The target is the membrane-bound lysozyme inhibitor of c-type lysozyme from Pseudomonadota.

Target sequence: MRQMRQSRARSEGGAALLWALTLVTAGPSVAAAPWPFEGVWDCEVGTFTFTGSDYDSGEAPMPIVDIAPEGDTFTLTFEDDYQLSLAMNPDGTMTWFSPVSGDSFLCRRTP

Starting minibinder sequence: ELIVNGIRLKNFEPPKGYRVIEAEQIRPLKFAIAAENKDGDILYFLIDLQRGSRKIISEEEFEERLEAAQ

Co-folded model of the target and the binder:
């Protein structure tokens, strides 16, 4: 006694004359290019590391909560409203500046 | 300019009439400074080069930070 088994292999559909609207979905946002100040820098008094989200001087990292660009200068704001200025120089160095103390360091990117 | 453990604190100047009498690196980028005027009054400072900040602290906090740094 043979039991009829109807297993349909799903075949790719034939050409139906339907206009399919091909939606180009915007994928998830492409990660933005790194900020110009991102990297590992030799800043006279120590090595400072910047990412898009953190400032690390070898002490406790400080989360960056806002980045305000103005030309080649970036004002970083931290969780306690402290602000720091990073100016990108034409020669590829960066000037680190504290508006609170007036301290300034010339930073050179490390390889 | 004030130099502590080879680190130049370029923009630190004690208030007018004060001179630095003690300076200690308490962390890689933090410094405790004492300055005295002619009348023997002393101000204590905490310098933070990570933030680029400075503040006046009490004698008690100054001593506590020096002790903790050992």
């Amino acid at each position: 006694m043979r039991q009829m088994r109807q297993s349909r292999a799903r075949s790719e559909g034939g050409a139906a004359l339907l206009w399919a609207l091909t939606l180009v979905t915007a994928g998830p946002s492409v990660a933005a290019a790194p900020w110009p100040f991102e990297g590992v820098w030799d800043c006279e008094v120590g090595t400072f590391t910047f990412t898009g989200s953190d400032y690390d001087s070898g002490e406790a990292p400080m989360p960056i909560v806002d980045i305000a660009p103005e030309g080649d200068t970036f004002t970083l704001t931290f969780e306690d409203d402290y602000q720091l200025s990073l100016a990108m120089n034409p020669d590829g160095t960066m000037t680190w500046f504290s508006p609170v103390s007036g301290d300034s360091f010339l930073c050179r990117r490390t390889p | 300019e004030l130099i502590v453990n080879g680190i130049r604190l370029k923009n630190f100047e004690p208030p007018k009439g004060y001179r630095v009498i003690e300076a200690e690196q308490i962390r890689p980028l933090k410094f405790a400074i004492a300055a005295e005027n002619k009348d023997g009054d002393i101000l204590y400072f905490l310098i933070d080069l990570q933030r680029g900040s400075r503040k006046i602290i009490s004698e008690e906090e100054f001593e506590e930070r020096l002790e903790a740094a050992q």

All structures and binding effects here are computed, and confirming them would take experiments.

Step 1 makes the binder edits P28H/L49M, and predicted affinity is essentially unchanged. Both lie in loops. P28 rests against target E59; histidine keeps that contact, adds G58 and hydrogen-bonds to the S57 backbone. M49 touches target V45 and F105, as leucine does. Binder L29, Q50 and G52 each lose a hydrogen bond, which may offset the gains. The starting design remains the parent sequence, the best so far and the basis for further edits.

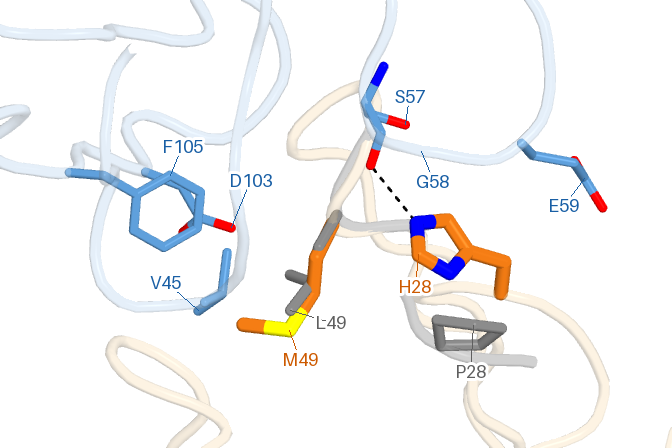
P28H/L49M with target V45, S57, G58, E59, D103 and F105; old side chains are gray, new ones orange and target residues blue. Throughout, dashed lines are the polar contacts of just the one model drawn; the text counts only contacts that most of the models share.

Step 2, R27T/S53R, is expected to enhance affinity. In the binder's first strand, threonine replaces a salt bridge to target E59 with a hydrogen bond. In the fourth strand, S53 only grazes target V100 and S101, and arginine adds an equally faint contact with D103. Binder L29 gains packing against target E59, while binder I7 leaves target V45. This comparison alone cannot apportion the credit, and both edits enter the parent sequence.

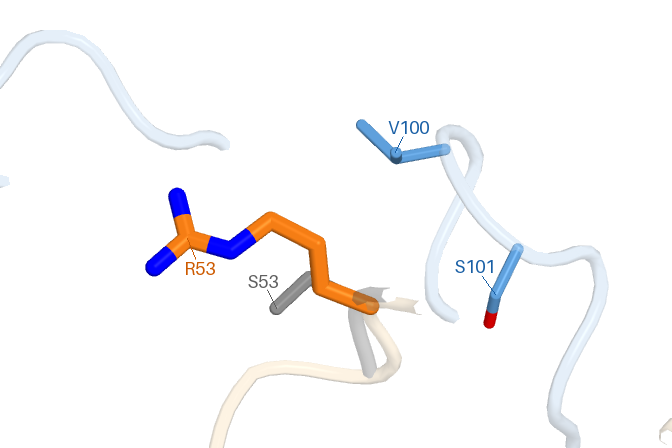
S53R beside target V100 and S101.

In step 3, R51H is predicted to bind far more weakly. The loop residue R51 lies against target M62 and Y82, forms a salt bridge with D80, and hydrogen-bonds through its backbone to Y82 and S98. With histidine, no reliable bound arrangement emerges. Being shorter and mostly uncharged, it probably cannot sustain the pairing with D80. The edit is dropped.

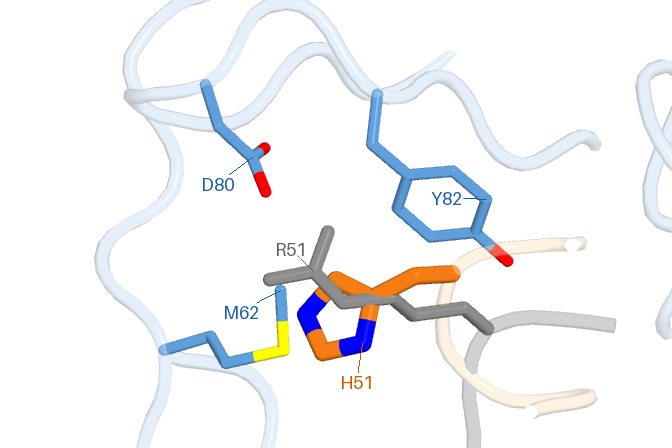
R51H with target M62, D80 and Y82.

Step 4 tries K30A, and predicted affinity is lower. K30, in the binder's second strand, forms a salt bridge with target E59, whereas alanine makes no lasting contact. Losing that charge pair is the likely cost, and the parent sequence keeps its lysine.

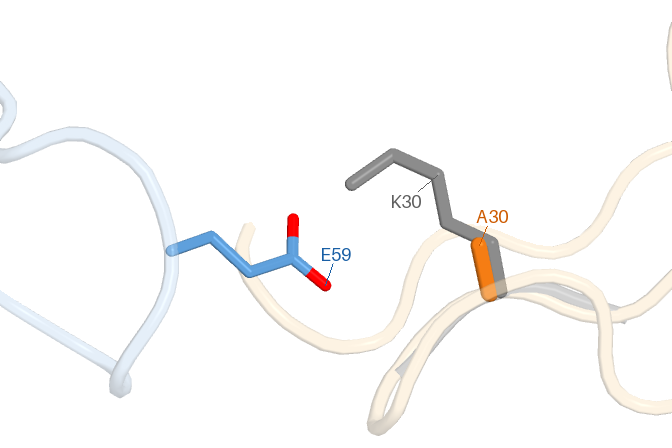
K30A next to target E59.

Step 5, R53S, outperforms the parent sequence in silico and is carried forward. The restored serine still brushes target V100 and S101 and gives up the marginal contact with D103, a difference too small to explain the result. The design now differs from the start only by R27T, so the gain in step 2 can be assigned to threonine.

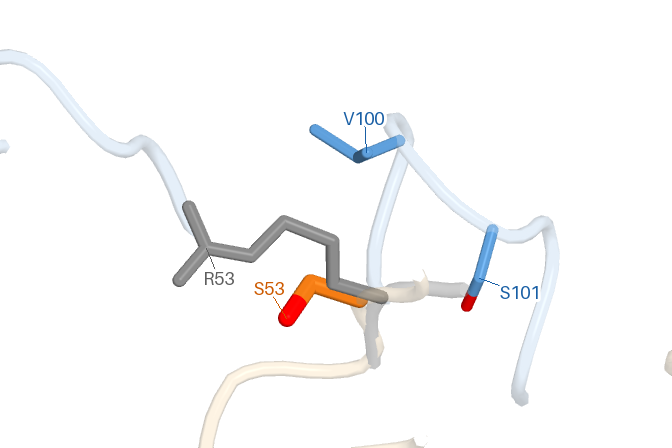
R53S beside target V100 and S101.

With L29G/R51K in step 6, predicted affinity is much lower. Binder L29 sits against target V45, F48 and E59, and its backbone hydrogen-bonds to E59. Glycine removes that side chain and loosens the loop, while lysine shortens the residue facing target D80. The variant cannot be placed on the target with confidence, so contacts cannot separate the two effects. The pair is discarded.

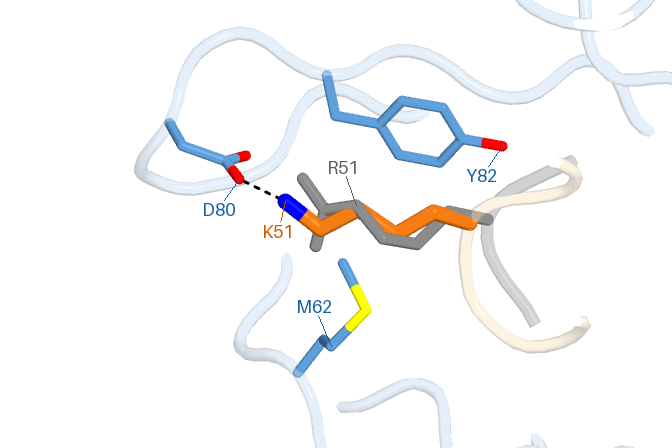
R51K with target M62, D80 and Y82.

Step 7, Q50N/R51K, is expected to reduce affinity sharply. In its loop, binder Q50 nestles against target Y55, S57 and M62, with hydrogen bonds to Y55, S57 and the A60 backbone. In the variant the binder shifts, and the shorter asparagine engages target Y55, Y82 and S98. K51 retains the D80 salt bridge and Y82 packing, while binder N11 and L29 lose hydrogen bonds. Asparagine may lack the reach this site needs, but the edits are confounded here. The parent sequence stands.

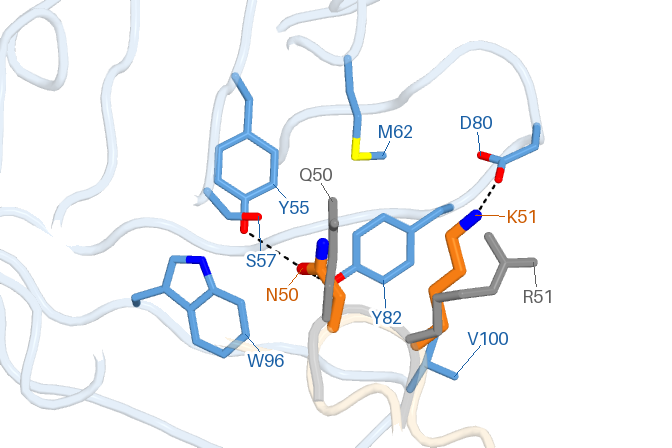
Q50N/R51K with target Y55, S57, M62, D80, Y82, W96 and V100, the old binder overlaid on the new pose.

In step 8, K10H/R51K underperforms in silico. The loop residue K10 hydrogen-bonds to the backbone of target S104, whereas histidine merely skims target E44. K51 reproduces the contacts of arginine in this model. The lost bond at position 10 is therefore a plausible cause, though it is not tested alone, and the pair is set aside.

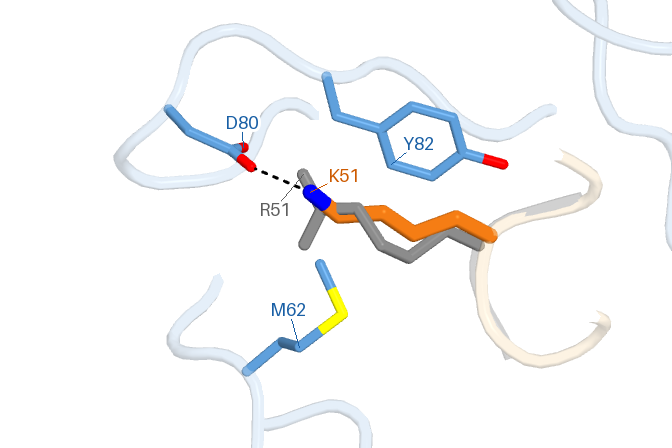
R51K among target M62, D80 and Y82.

Step 9 introduces P28R/L29K, which is predicted to bind more weakly. Where proline hardly reaches target E59, R28 makes hydrogen bonds with G58 and E59. K29 keeps contact with target F48 but trades packing on V45 and E59 for S57. Binder L49 also leaves target F105, and binder N11 and G52 each lose a hydrogen bond. The new polar contacts apparently bring no net benefit, and neither edit is kept.

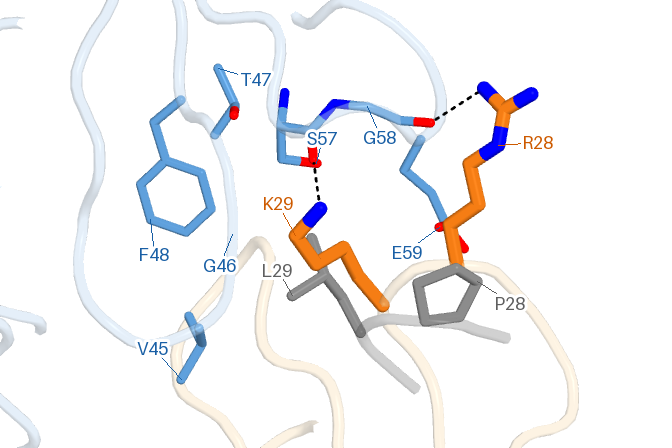
P28R/L29K with target V45, G46, T47, F48, S57, G58 and E59.

Predicted affinity is lower for G52I in step 10. G52, in the fourth strand, uses its backbone to hydrogen-bond with target S98 and S101. Isoleucine replaces those bonds with packing against V100 and S101, and the binder moves, breaking the bond from its T27 to target E59. A branched side chain probably obstructs the close approach that glycine allows. Glycine stays.

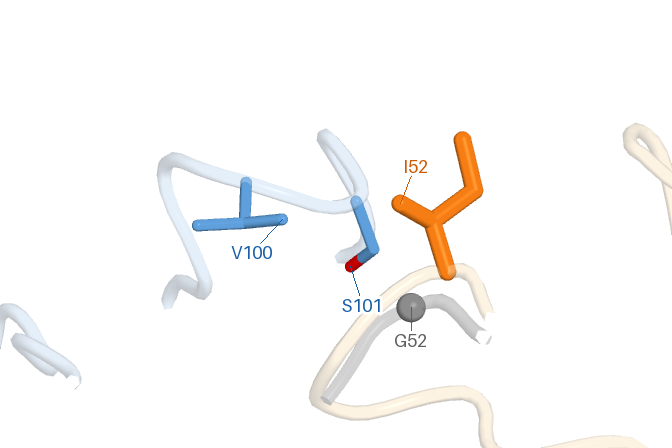
G52I with target V100 and S101, the old binder overlaid on the new pose.

Step 11, L49Y, is expected to reduce affinity. Tyrosine covers the same hydrophobic pair as leucine, target V45 and F105. Binder K10 and N11 gain some packing, but hydrogen bonds from binder N11 to target G102 and from binder G52 to target S101 disappear. The larger ring may disturb the neighboring fit, and leucine is retained.

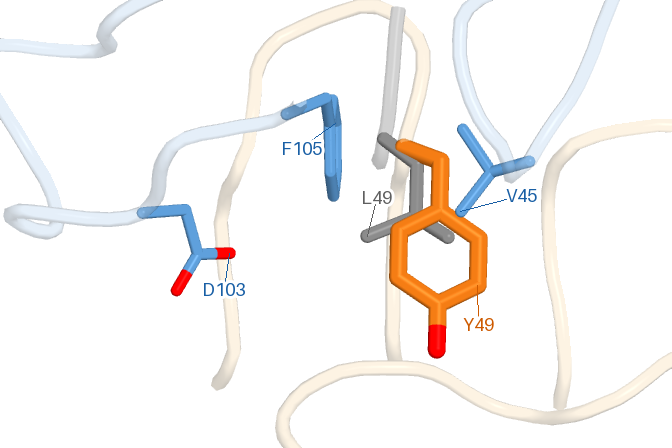
L49Y with target V45, D103 and F105.

Step 12 tests L29K alone, which performs about as well as the parent sequence in silico and is not adopted. Lysine gives up target V45 but lies along G46, F48, S57 and E59, adding hydrogen bonds to the T47 and S57 backbones. Its long hydrocarbon stem seems able to stand in for leucine. This points to P28R as the liability in step 9, at least alongside K29.

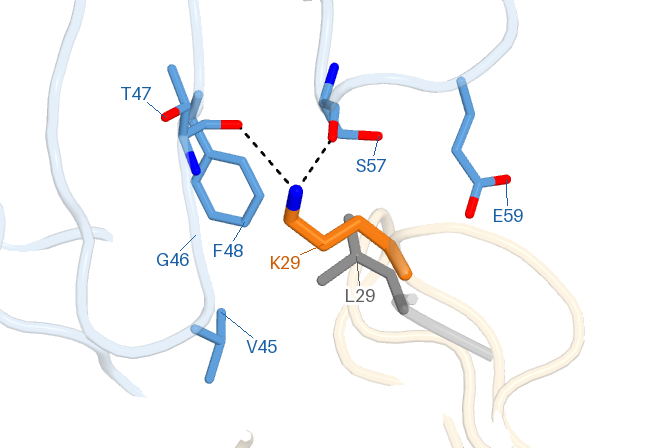
L29K with target V45, G46, T47, F48, S57 and E59.

In step 13, Q50R underperforms in silico by a wide margin. Arginine preserves most of glutamine's contacts and gains a salt bridge with target E59, but loses the hydrogen bond to S57. Binder L29 also loses both its packing and its backbone bond with E59, so arginine may be competing for a residue that is already well engaged. A new salt bridge need not be a net gain, and the parent sequence keeps Q50.

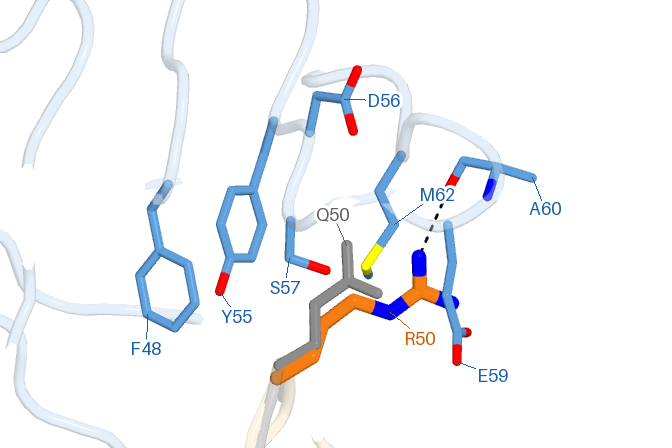
Q50R with target F48, Y55, D56, S57, E59, A60 and M62.

Step 14 tests R51K alone, which is predicted to bind far more tightly and becomes the parent sequence. Lysine keeps the salt bridge to target D80 and the packing on Y82, but gives up M62 and the backbone bonds to Y82 and S98. The binder shifts, and its Q50 now supplies those bonds. Binder I7 and Q25 reach target V45, binder T27 leans on target E59, and binder L29 settles against target F48 and W96.

The gain plausibly comes from this new seating, since lysine itself touches less than arginine does. Steps 6, 7 and 8 contain the same edit, so their losses trace to L29G, Q50N and K10H, at least in combination with K51.

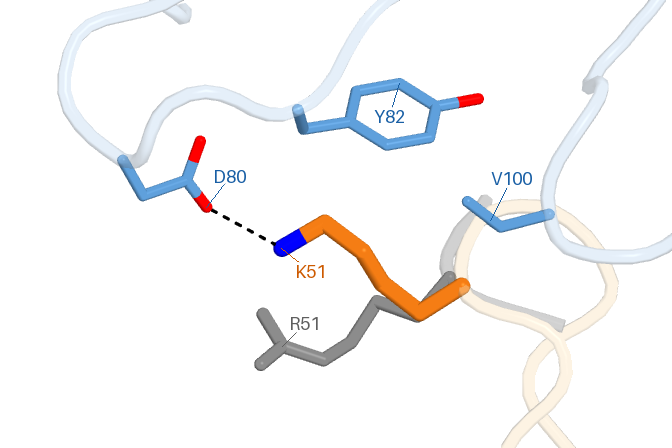
R51K with target D80, Y82 and V100, the old binder overlaid on the new pose.

Step 15 makes L49Q, and predicted affinity is much lower. In the shifted arrangement, binder L49 rests against target D103 and hydrogen-bonds through its backbone to S101. Glutamine keeps the bond but loses the packing, and a new contact between binder L29 and target F105 does not compensate. The position appears to prefer a nonpolar side chain, although the contact change is modest for so large an effect. The edit is dropped.

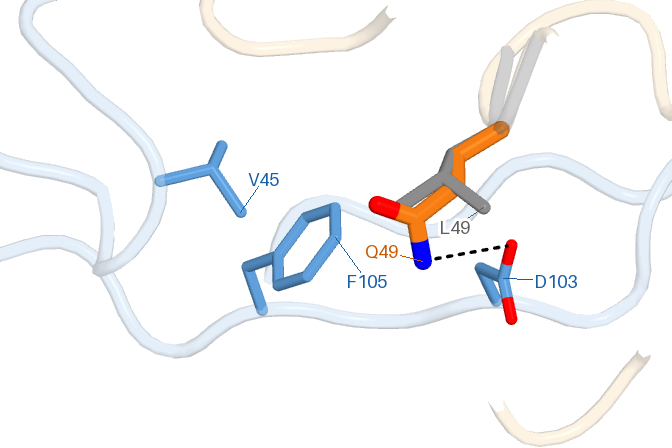
L49Q with target V45, D103 and F105.

Step 16, N11R/K30R, is expected to reduce affinity greatly. The loop residue N11 hydrogen-bonds to the backbone of target S101; arginine bonds to G102 instead and lies against G102 and D103. R30 keeps the positive charge yet scarcely reaches target E59, so the salt bridge is lost. The binder shifts again, and its Q25 and P28 lose their contacts with target V45. The broken salt bridge echoes K30A, but either edit could contribute, and neither is kept.

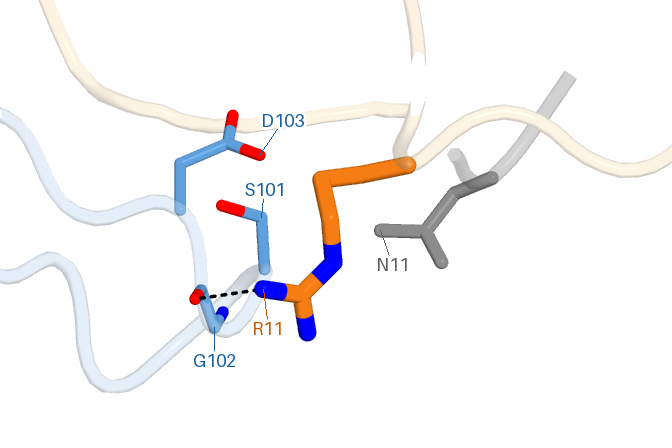
N11R with target S101, G102 and D103.

The best design overall is that of step 14, which carries R27T/R51K. Its interface is modelled with confidence, and its predicted affinity is far higher than that of the starting design.

Final sequence: ELIVNGIRLKNFEPPKGYRVIEAEQITPLKFAIAAENKDGDILYFLIDLQKGSRKIISEEEFEERLEAAQ

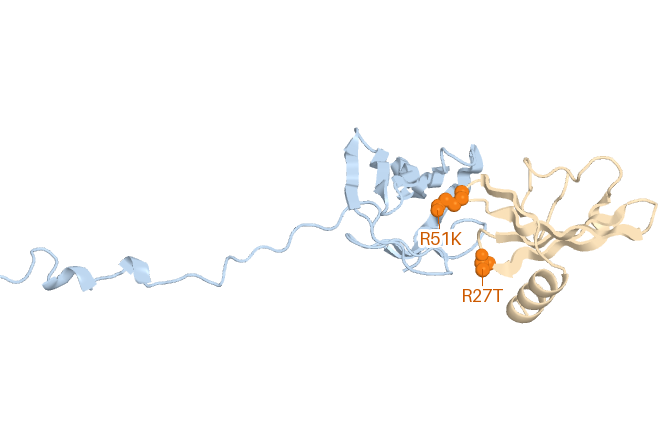
The final complex, with the target pale blue, the binder pale orange and the side chains changed by R27T/R51K as orange spheres.

For this target, the predictions favor a binder that meets the acidic residues E59 and D80 with lysines, at binder positions 30 and 51 respectively. Charge alone is not enough: at 51, lysine does far better than arginine, and histidine far worse. At binder position 27, also beside target E59, threonine is preferred to arginine. Position 50 favors glutamine, which combines hydrogen bonding with packing against target Y55, Y82 and W96; both asparagine and arginine fare poorly in the settings tried.

Around these polar anchors, the predictions favor aliphatic packing. Binder position 29 needs enough side chain to lie against target F48, with leucine retained and lysine tolerated before the shift. Position 49 suits leucine, and perhaps methionine, rather than tyrosine or glutamine. Binder I7, Q25 and P28 gather around target V45, and binder N11 bonds to target S101. The models argue against a bulky replacement for binder G52, against stripping the side chain from position 29 or 30, and, on the evidence of paired edits, against K10H, P28R and N11R/K30R. Above all, they discourage adding a contact at the expense of the hydrogen bonds and packing around it.